Nanobody design notes: a loop-and-helix site on a bacterial N-acetyltransferase domain

Target, an N-acetyltransferase domain-containing protein from Gammaproteobacteria (possibly one domain of it): MYAKEPRTEREFARYFALRWQVLRAPWNQPPGSERDEYESGAFHIMVEDNSGNTIGVGRLHRKTTSLAQVRYMAIAEAWRNQGIGTLILQQLEQQAHHWSIAKVVLNARTDVVEFYRRRGYQVSGKGETLFGSIAHVTMEKVLSARSSTSD
Starting nanobody, 125 residues: QVQLQESGGGLVQPGGSLRLSCAASGFIFFKYLMGWFRQAPGKEREFVAASGGFGGRTNYADSVKGRFTISTDNAKNTVYLQMNSLNSGDTAVYYCAASNWYGSPAEFRKNVDYWGQGTQVTVSS

Enzymes of this family typically move an acetyl group from acetyl-coenzyme A onto another molecule. Residues in both chains were numbered sequentially from the first one shown, so the nanobody numbers follow no antibody scheme. The structures and outcomes described here were all computed, by predicting each complex and judging its binding interface; nothing was measured.

The site on the target combined helix residues Glu9, Phe12, Phe16, Glu39, Ser40 and Gly41 with loop residues Glu5, Pro6, Arg7, Thr8, Arg35, Glu37, Tyr38 and Ala42, and His44 from a strand. It therefore offered greasy aromatic rings, several acids and a stretch of exposed backbone around Ser40.

In the starting model, three CDR1 residues of the nanobody met this surface. Ile28 lay against target Glu5 and Arg7, and Phe30 against Glu9 and Phe12. Lys31 covered Phe12, while its backbone hydrogen-bonded to Ser40 and its side chain to the backbone of Ala42. Phe54 in CDR2 sat among Phe12, Phe16, Glu39 and Ser40. In CDR3, Asn100 met Gly41, with a backbone-to-backbone hydrogen bond, and Tyr102 rested on Glu37 and Tyr38. Framework residue Asn74 hydrogen-bonded to Glu9.

The first step made one replacement in CDR1, Phe30Val. Predicted affinity decreased, and the starting design remained the current lead. Phe30 had covered target Glu9 and Phe12; Val30 could not be placed with confidence. The smaller side chain, with no aromatic ring, probably gave up contact area there.

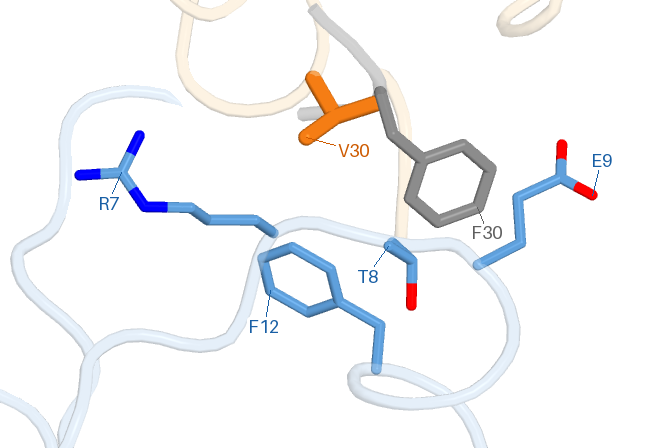
Phe30Val, with the old side chain in gray, the new one in orange, and target Arg7, Thr8, Glu9 and Phe12 in blue. Throughout, dashed lines are the polar contacts of just the one model drawn; only those that persist from model to model count as bonds in the text.

The next step replaced another CDR1 phenylalanine, Phe27Gln. It was expected to be a weaker binder and was set aside. Phe27 had only grazed target Arg7, and Gln27 had no reliable position in the model. With so little direct contact to lose, the likelier cost was swapping a greasy ring for a polar chain within the loop.

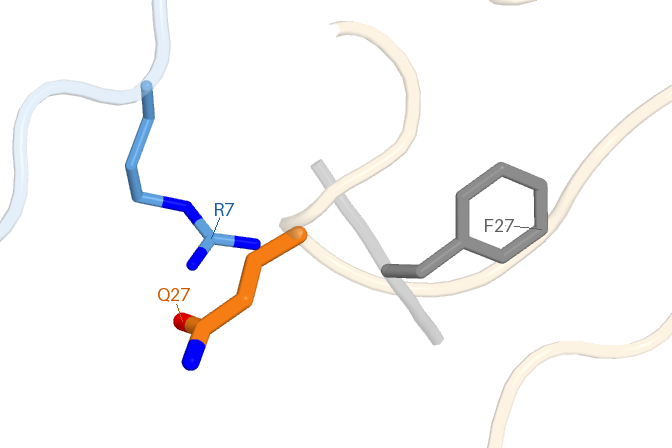
Phe27Gln, laid onto the earlier design's pose, with target Arg7.

Ile28Leu followed, also in CDR1. Predicted affinity stayed about level, so the current lead was kept. Ile28 had rested on target Glu5 and Arg7, whereas Leu28 only brushed Arg7. Elsewhere, Phe30 reached Thr8, the Lys31 side chain hydrogen-bonded to the backbone of Ser40, and the backbone of Gly53 hydrogen-bonded to Ser40, while Phe54 lost its contact with Ser40. These gains may have offset the losses.

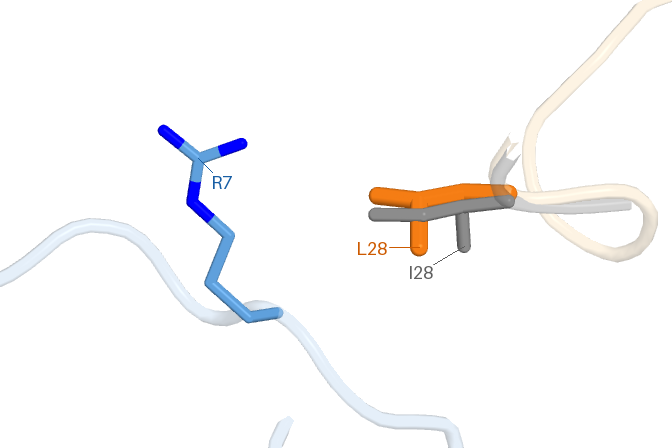
Ile28Leu, with the old binder laid onto the new pose and target Arg7 shown.

The following step returned to position 30 with Phe30Tyr. It was expected to bind about as well as the current lead, which stayed in place. Tyr30 covered target Glu9 and Phe12 just as Phe30 had. Keeping the aromatic ring probably preserved the contact, and the added hydroxyl brought no visible benefit.

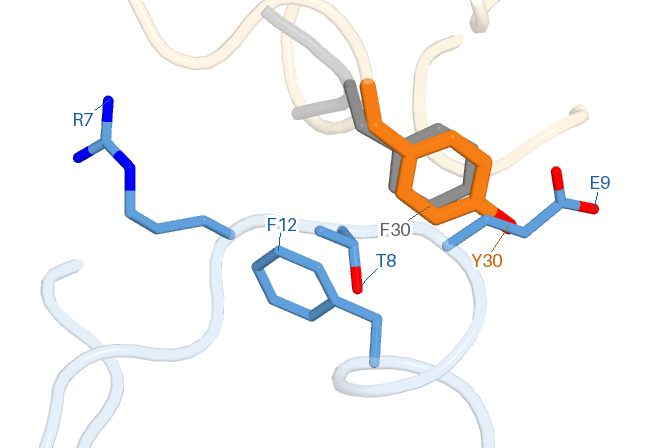
Phe30Tyr, with target Arg7, Thr8, Glu9 and Phe12.

Phe30Gly was tried at the same position. Predicted affinity decreased, and the replacement was not kept. The phenylalanine's contacts with target Glu9 and Phe12 had no dependable counterpart in the new model. Glycine has no side chain with which to cover Phe12, which probably accounts for the loss.

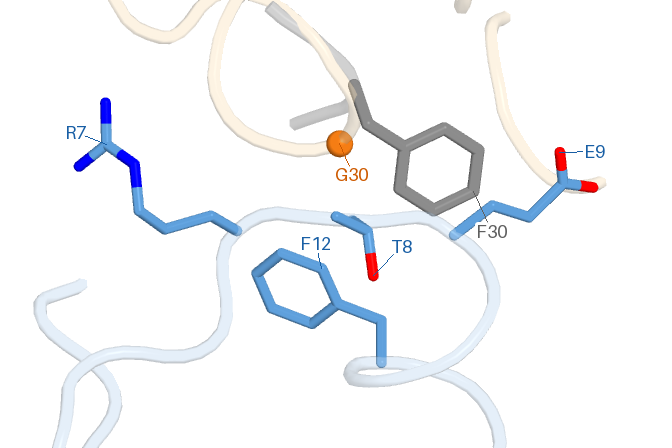
Phe30Gly, laid onto the earlier design's pose, with target Arg7, Thr8, Glu9 and Phe12.

The work then moved to CDR2, with Gly53Pro beside Phe54. This was expected to be a stronger binder, and it became the current lead. Both Gly53 and Pro53 only grazed target Ser40, so the contacts did not explain the gain. Proline is much more rigid than glycine, and a steadier loop is one possible reason.

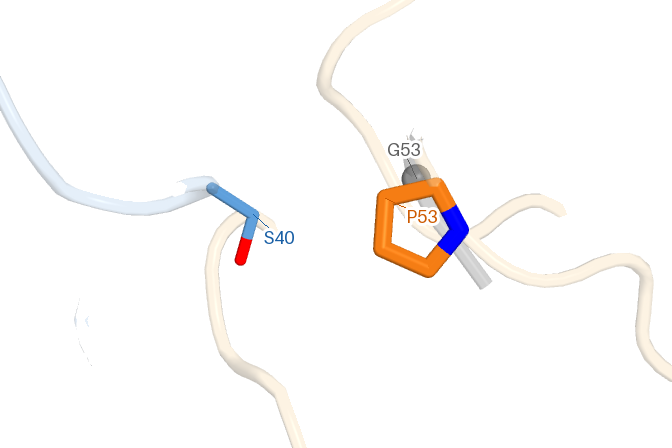
Gly53Pro, with target Ser40.

Tyr32Thr came next, in CDR1 and on top of Gly53Pro. Predicted affinity increased, and the new version was carried forward. Tyr32 had made no steady contact with the target; Thr32 lightly touched Ser40, and the neighboring Lys31 side chain gained a hydrogen bond to the backbone of Ser40. The smaller residue may have let this part of the loop sit better against the target.

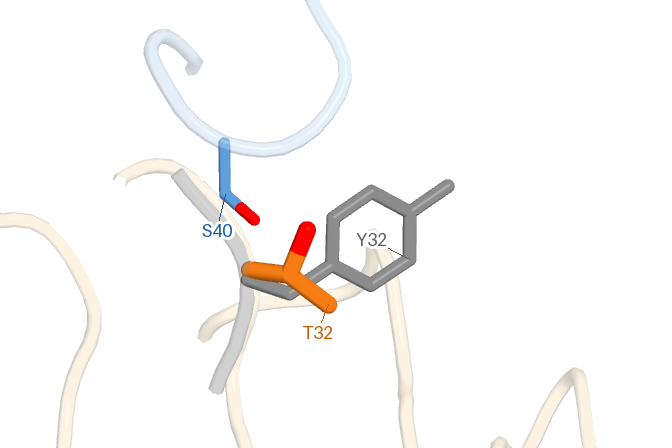
Tyr32Thr, with target Ser40.

Three replacements then went in together: Phe30Val and Leu33Gly in CDR1, and Ser99Ala at the start of CDR3. The combination was expected to be a stronger binder and became the current lead. Val30 now held the same target residues as Phe30, Glu9 and Phe12. Positions 33 and 99 only grazed Ser40 both before and after, and Asn74 lost its hydrogen bond to Glu9. The contacts did not account for the gain, and no single replacement could be credited. Phe30Val had looked unfavorable alone in the starting design, so its effect may depend on its surroundings.

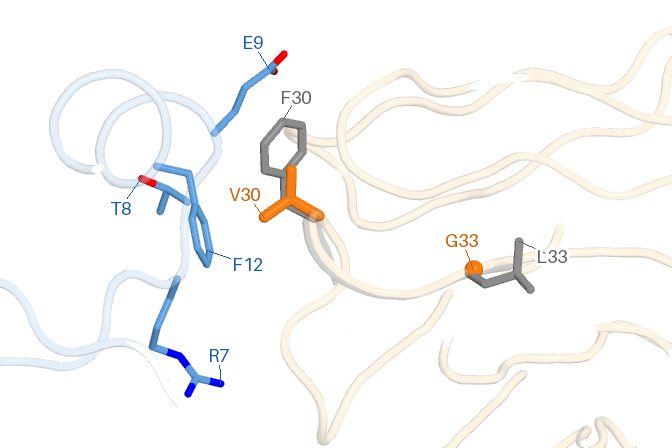
Phe30Val and Leu33Gly, with target Arg7, Thr8, Glu9 and Phe12.

Pro105Leu and Val112Ile were made together, both in CDR3. Predicted affinity increased again, and the pair was carried forward. Neither position had a steady contact with the target before or after. Any benefit was therefore probably indirect, perhaps through greasy packing within the nanobody, and the two could not be separated.

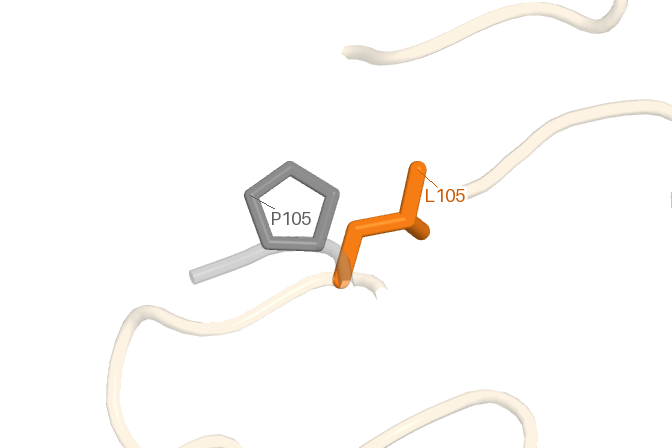
Pro105Leu, with no target residue close enough to be drawn.

Phe108Tyr was another CDR3 replacement. It left predicted affinity essentially unchanged, and the current lead stood. Position 108 made no steady target contact with either side chain. Because both are aromatic and of similar size, a neutral result was unsurprising.

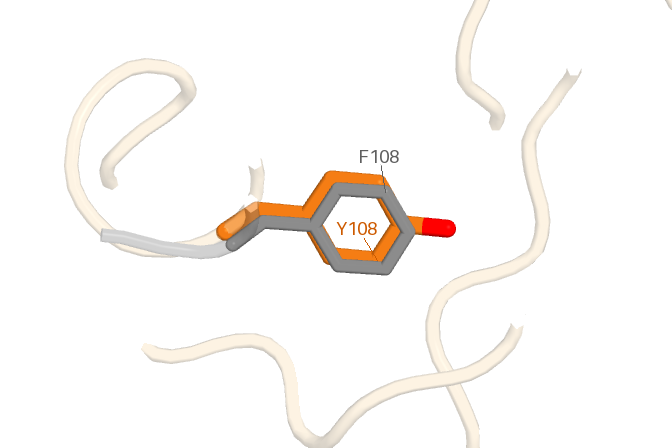
Phe108Tyr, with no target residue close enough to be drawn.

One step touched all three loops at once: Ile28Asp, Phe54Tyr and Tyr102Trp. It was expected to be a far weaker binder, and the set was dropped. Ile28 had lain on target Glu5 and Arg7, Phe54 on Phe12, Phe16 and Glu39, and Tyr102 on Tyr38. None of the three new residues was confidently positioned. Putting an acid near Glu5 may have hurt, but the step could not divide the blame.

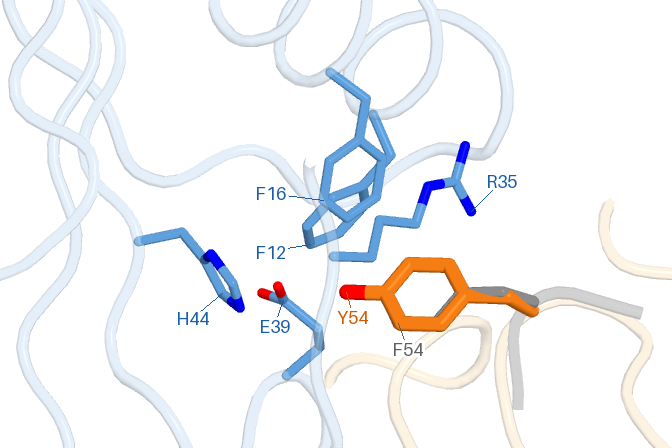
Phe54Tyr, laid onto the earlier design's pose, with target Phe12, Phe16, Arg35, Glu39 and His44.

Ile28Glu was then tested by itself. Predicted affinity dropped sharply, and the current lead was unchanged. Ile28's contacts with target Glu5 and Arg7 were no longer reliably modelled once Glu28 took its place. A charged side chain in a spot held by a greasy one, with acidic Glu5 nearby, is a reasonable explanation.

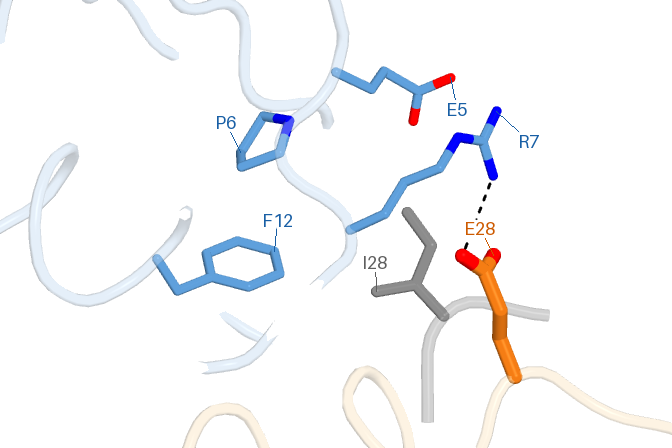
Ile28Glu, with target Glu5, Pro6, Arg7 and Phe12.

Ala106Ser was a small replacement in CDR3. It was expected to bind no differently from the current lead, which was retained. Neither Ala106 nor Ser106 had a steady contact with the target. A single added hydroxyl, away from the interface, probably had little to act on.

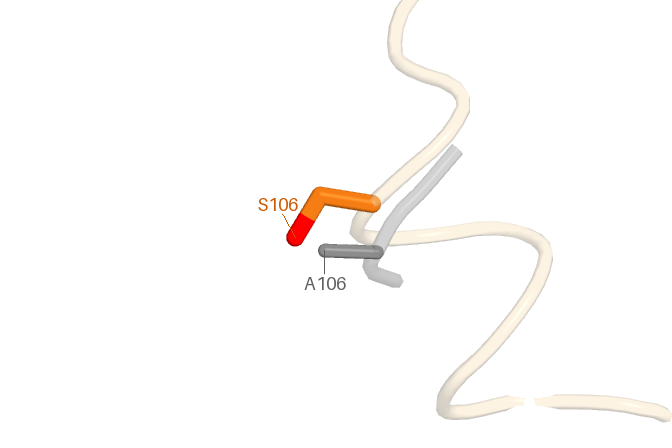
Ala106Ser, with no target residue close enough to be drawn.

CDR1 then received three replacements at once: Ile28Lys, Lys31Phe and Gly33Asn. The result was expected to be a much weaker binder and was rejected. Ile28 had covered target Glu5 and Arg7. Lys31 had covered Phe12 and Ser40, with a backbone hydrogen bond to Ser40 and a side-chain one to the backbone of Ala42, and Gly33 had grazed Ser40. No new residue had a trustworthy position. Phenylalanine cannot make the lysine side chain's hydrogen bond, though the damage may have come from any of the three.

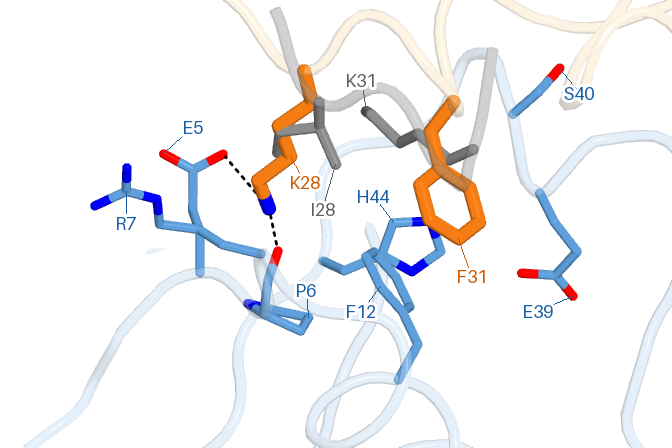
Lys31Phe and Ile28Lys, with target Glu5, Pro6, Arg7, Phe12, Glu39, Ser40 and His44.

The next step paired Lys31Tyr in CDR1 with Phe54Glu in CDR2. Predicted affinity decreased by a large margin, and neither replacement was kept. The lysine's contacts with target Phe12, Ser40 and Ala42, and those of Phe54 with Phe12, Phe16 and Glu39, gave way to uncertain placements. Glu54 would have set a negative charge near Glu39 and among greasy rings, a likely contributor, although the pair was not tested apart.

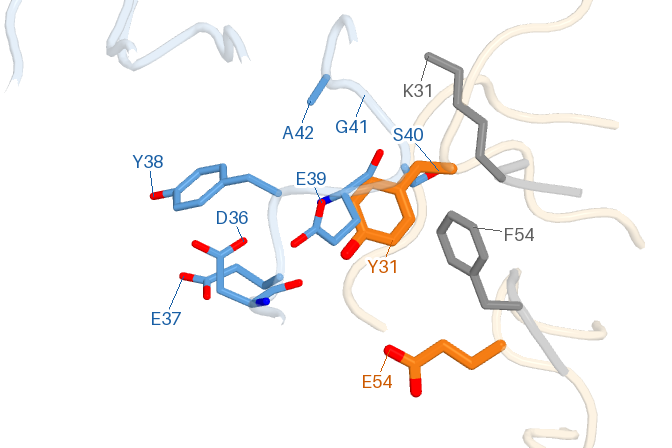
Lys31Tyr and Phe54Glu, laid onto the earlier design's pose, with target Asp36, Glu37, Tyr38, Glu39, Ser40, Gly41 and Ala42.

Gly33Tyr tested position 33 alone. It was expected to be a far weaker binder, and the current lead held. Tyr33 pressed on target Ser40, where Gly33 had only grazed it. The Lys31 side chain gained a hydrogen bond to the backbone of Ser40, but Lys31 stopped packing there, and Asn100 came away from Ser40 and Gly41. The bulky ring probably crowded out its neighbors.

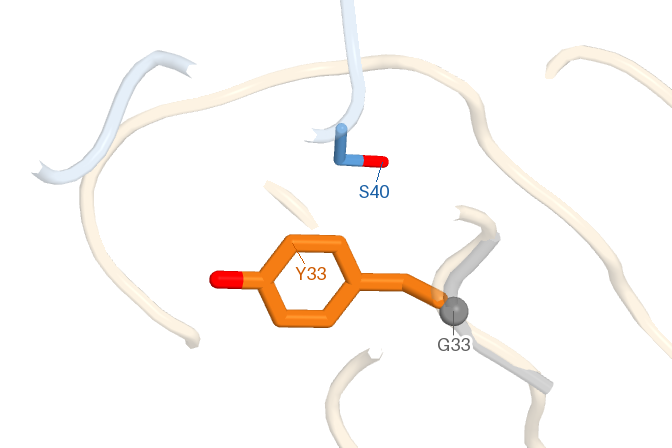
Gly33Tyr, with target Ser40.

Tyr102Ala isolated the CDR3 tyrosine. Predicted affinity decreased, and the replacement was discarded. Tyr102 had rested on target Tyr38; Ala102 only grazed Glu37. Losing the large aromatic side chain probably left Tyr38 poorly covered.

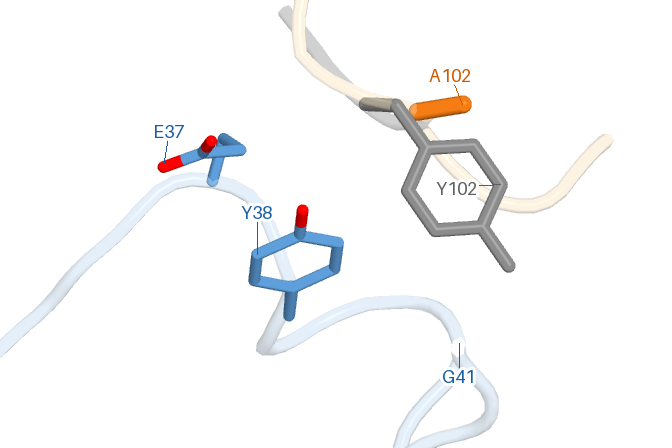
Tyr102Ala, with target Glu37, Tyr38 and Gly41.

Gly33Arg was also tried. It was expected to be a weaker binder, and the current lead was left as it stood. Arg33 still only grazed target Ser40. Val30 gained contact with Thr8, and Trp101 with Arg62 and Thr65, but Lys31 lost its packing and backbone hydrogen bond at Ser40, and Asn100 also left Ser40. The long, charged side chain probably disturbed this close-fitting region.

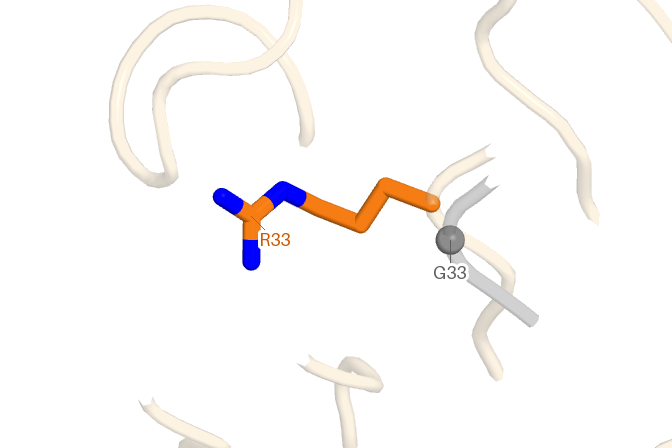
Gly33Arg, with no target residue close enough to be drawn.

The overall best was thus the design carrying Phe30Val, Tyr32Thr, Leu33Gly, Gly53Pro, Ser99Ala, Pro105Leu and Val112Ile. It was predicted to bind far more strongly than the starting nanobody, with a confidently modelled interface.

Best design: QVQLQESGGGLVQPGGSLRLSCAASGFIFVKTGMGWFRQAPGKEREFVAASGPFGGRTNYADSVKGRFTISTDNAKNTVYLQMNSLNSGDTAVYYCAAANWYGSLAEFRKNIDYWGQGTQVTVSS

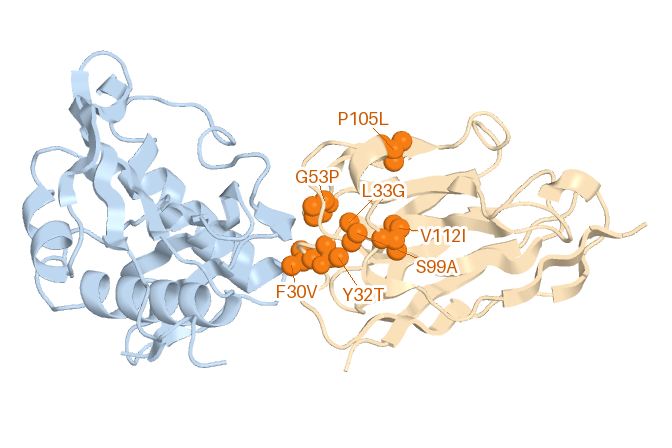
The whole final complex, with the target in pale blue, the nanobody in pale orange, and the side chains that differ from the start as orange spheres.

For this target, the predictions favored a greasy side chain at binder position 28, against target Glu5 and Arg7. Isoleucine and leucine were about equal, glutamate alone was very costly, and aspartate and lysine appeared only in combinations that fared badly. Position 30 needed a side chain able to cover Glu9 and Phe12: phenylalanine or tyrosine in the starting design, valine in the improved one, but not glycine. Lys31 was worth keeping for its contacts with Phe12, Ser40 and Ala42, and Phe54 for its place among Phe12, Phe16 and Glu39, though both were replaced only alongside other residues. At position 102, tyrosine over Tyr38 was favored over alanine; tryptophan was never tested alone.

Around Ser40, the predictions favored compact residues. Threonine at 32 helped, and glycine at 33 beat both tyrosine and arginine, which loosened neighboring contacts. Proline at 53 also helped, for reasons the contacts did not show. In CDR3, leucine at 105 and isoleucine at 112 helped as a pair without touching the target. The main things to avoid were charge at position 28, bulk at position 33, and the loss of the side chains covering Phe12 and Tyr38.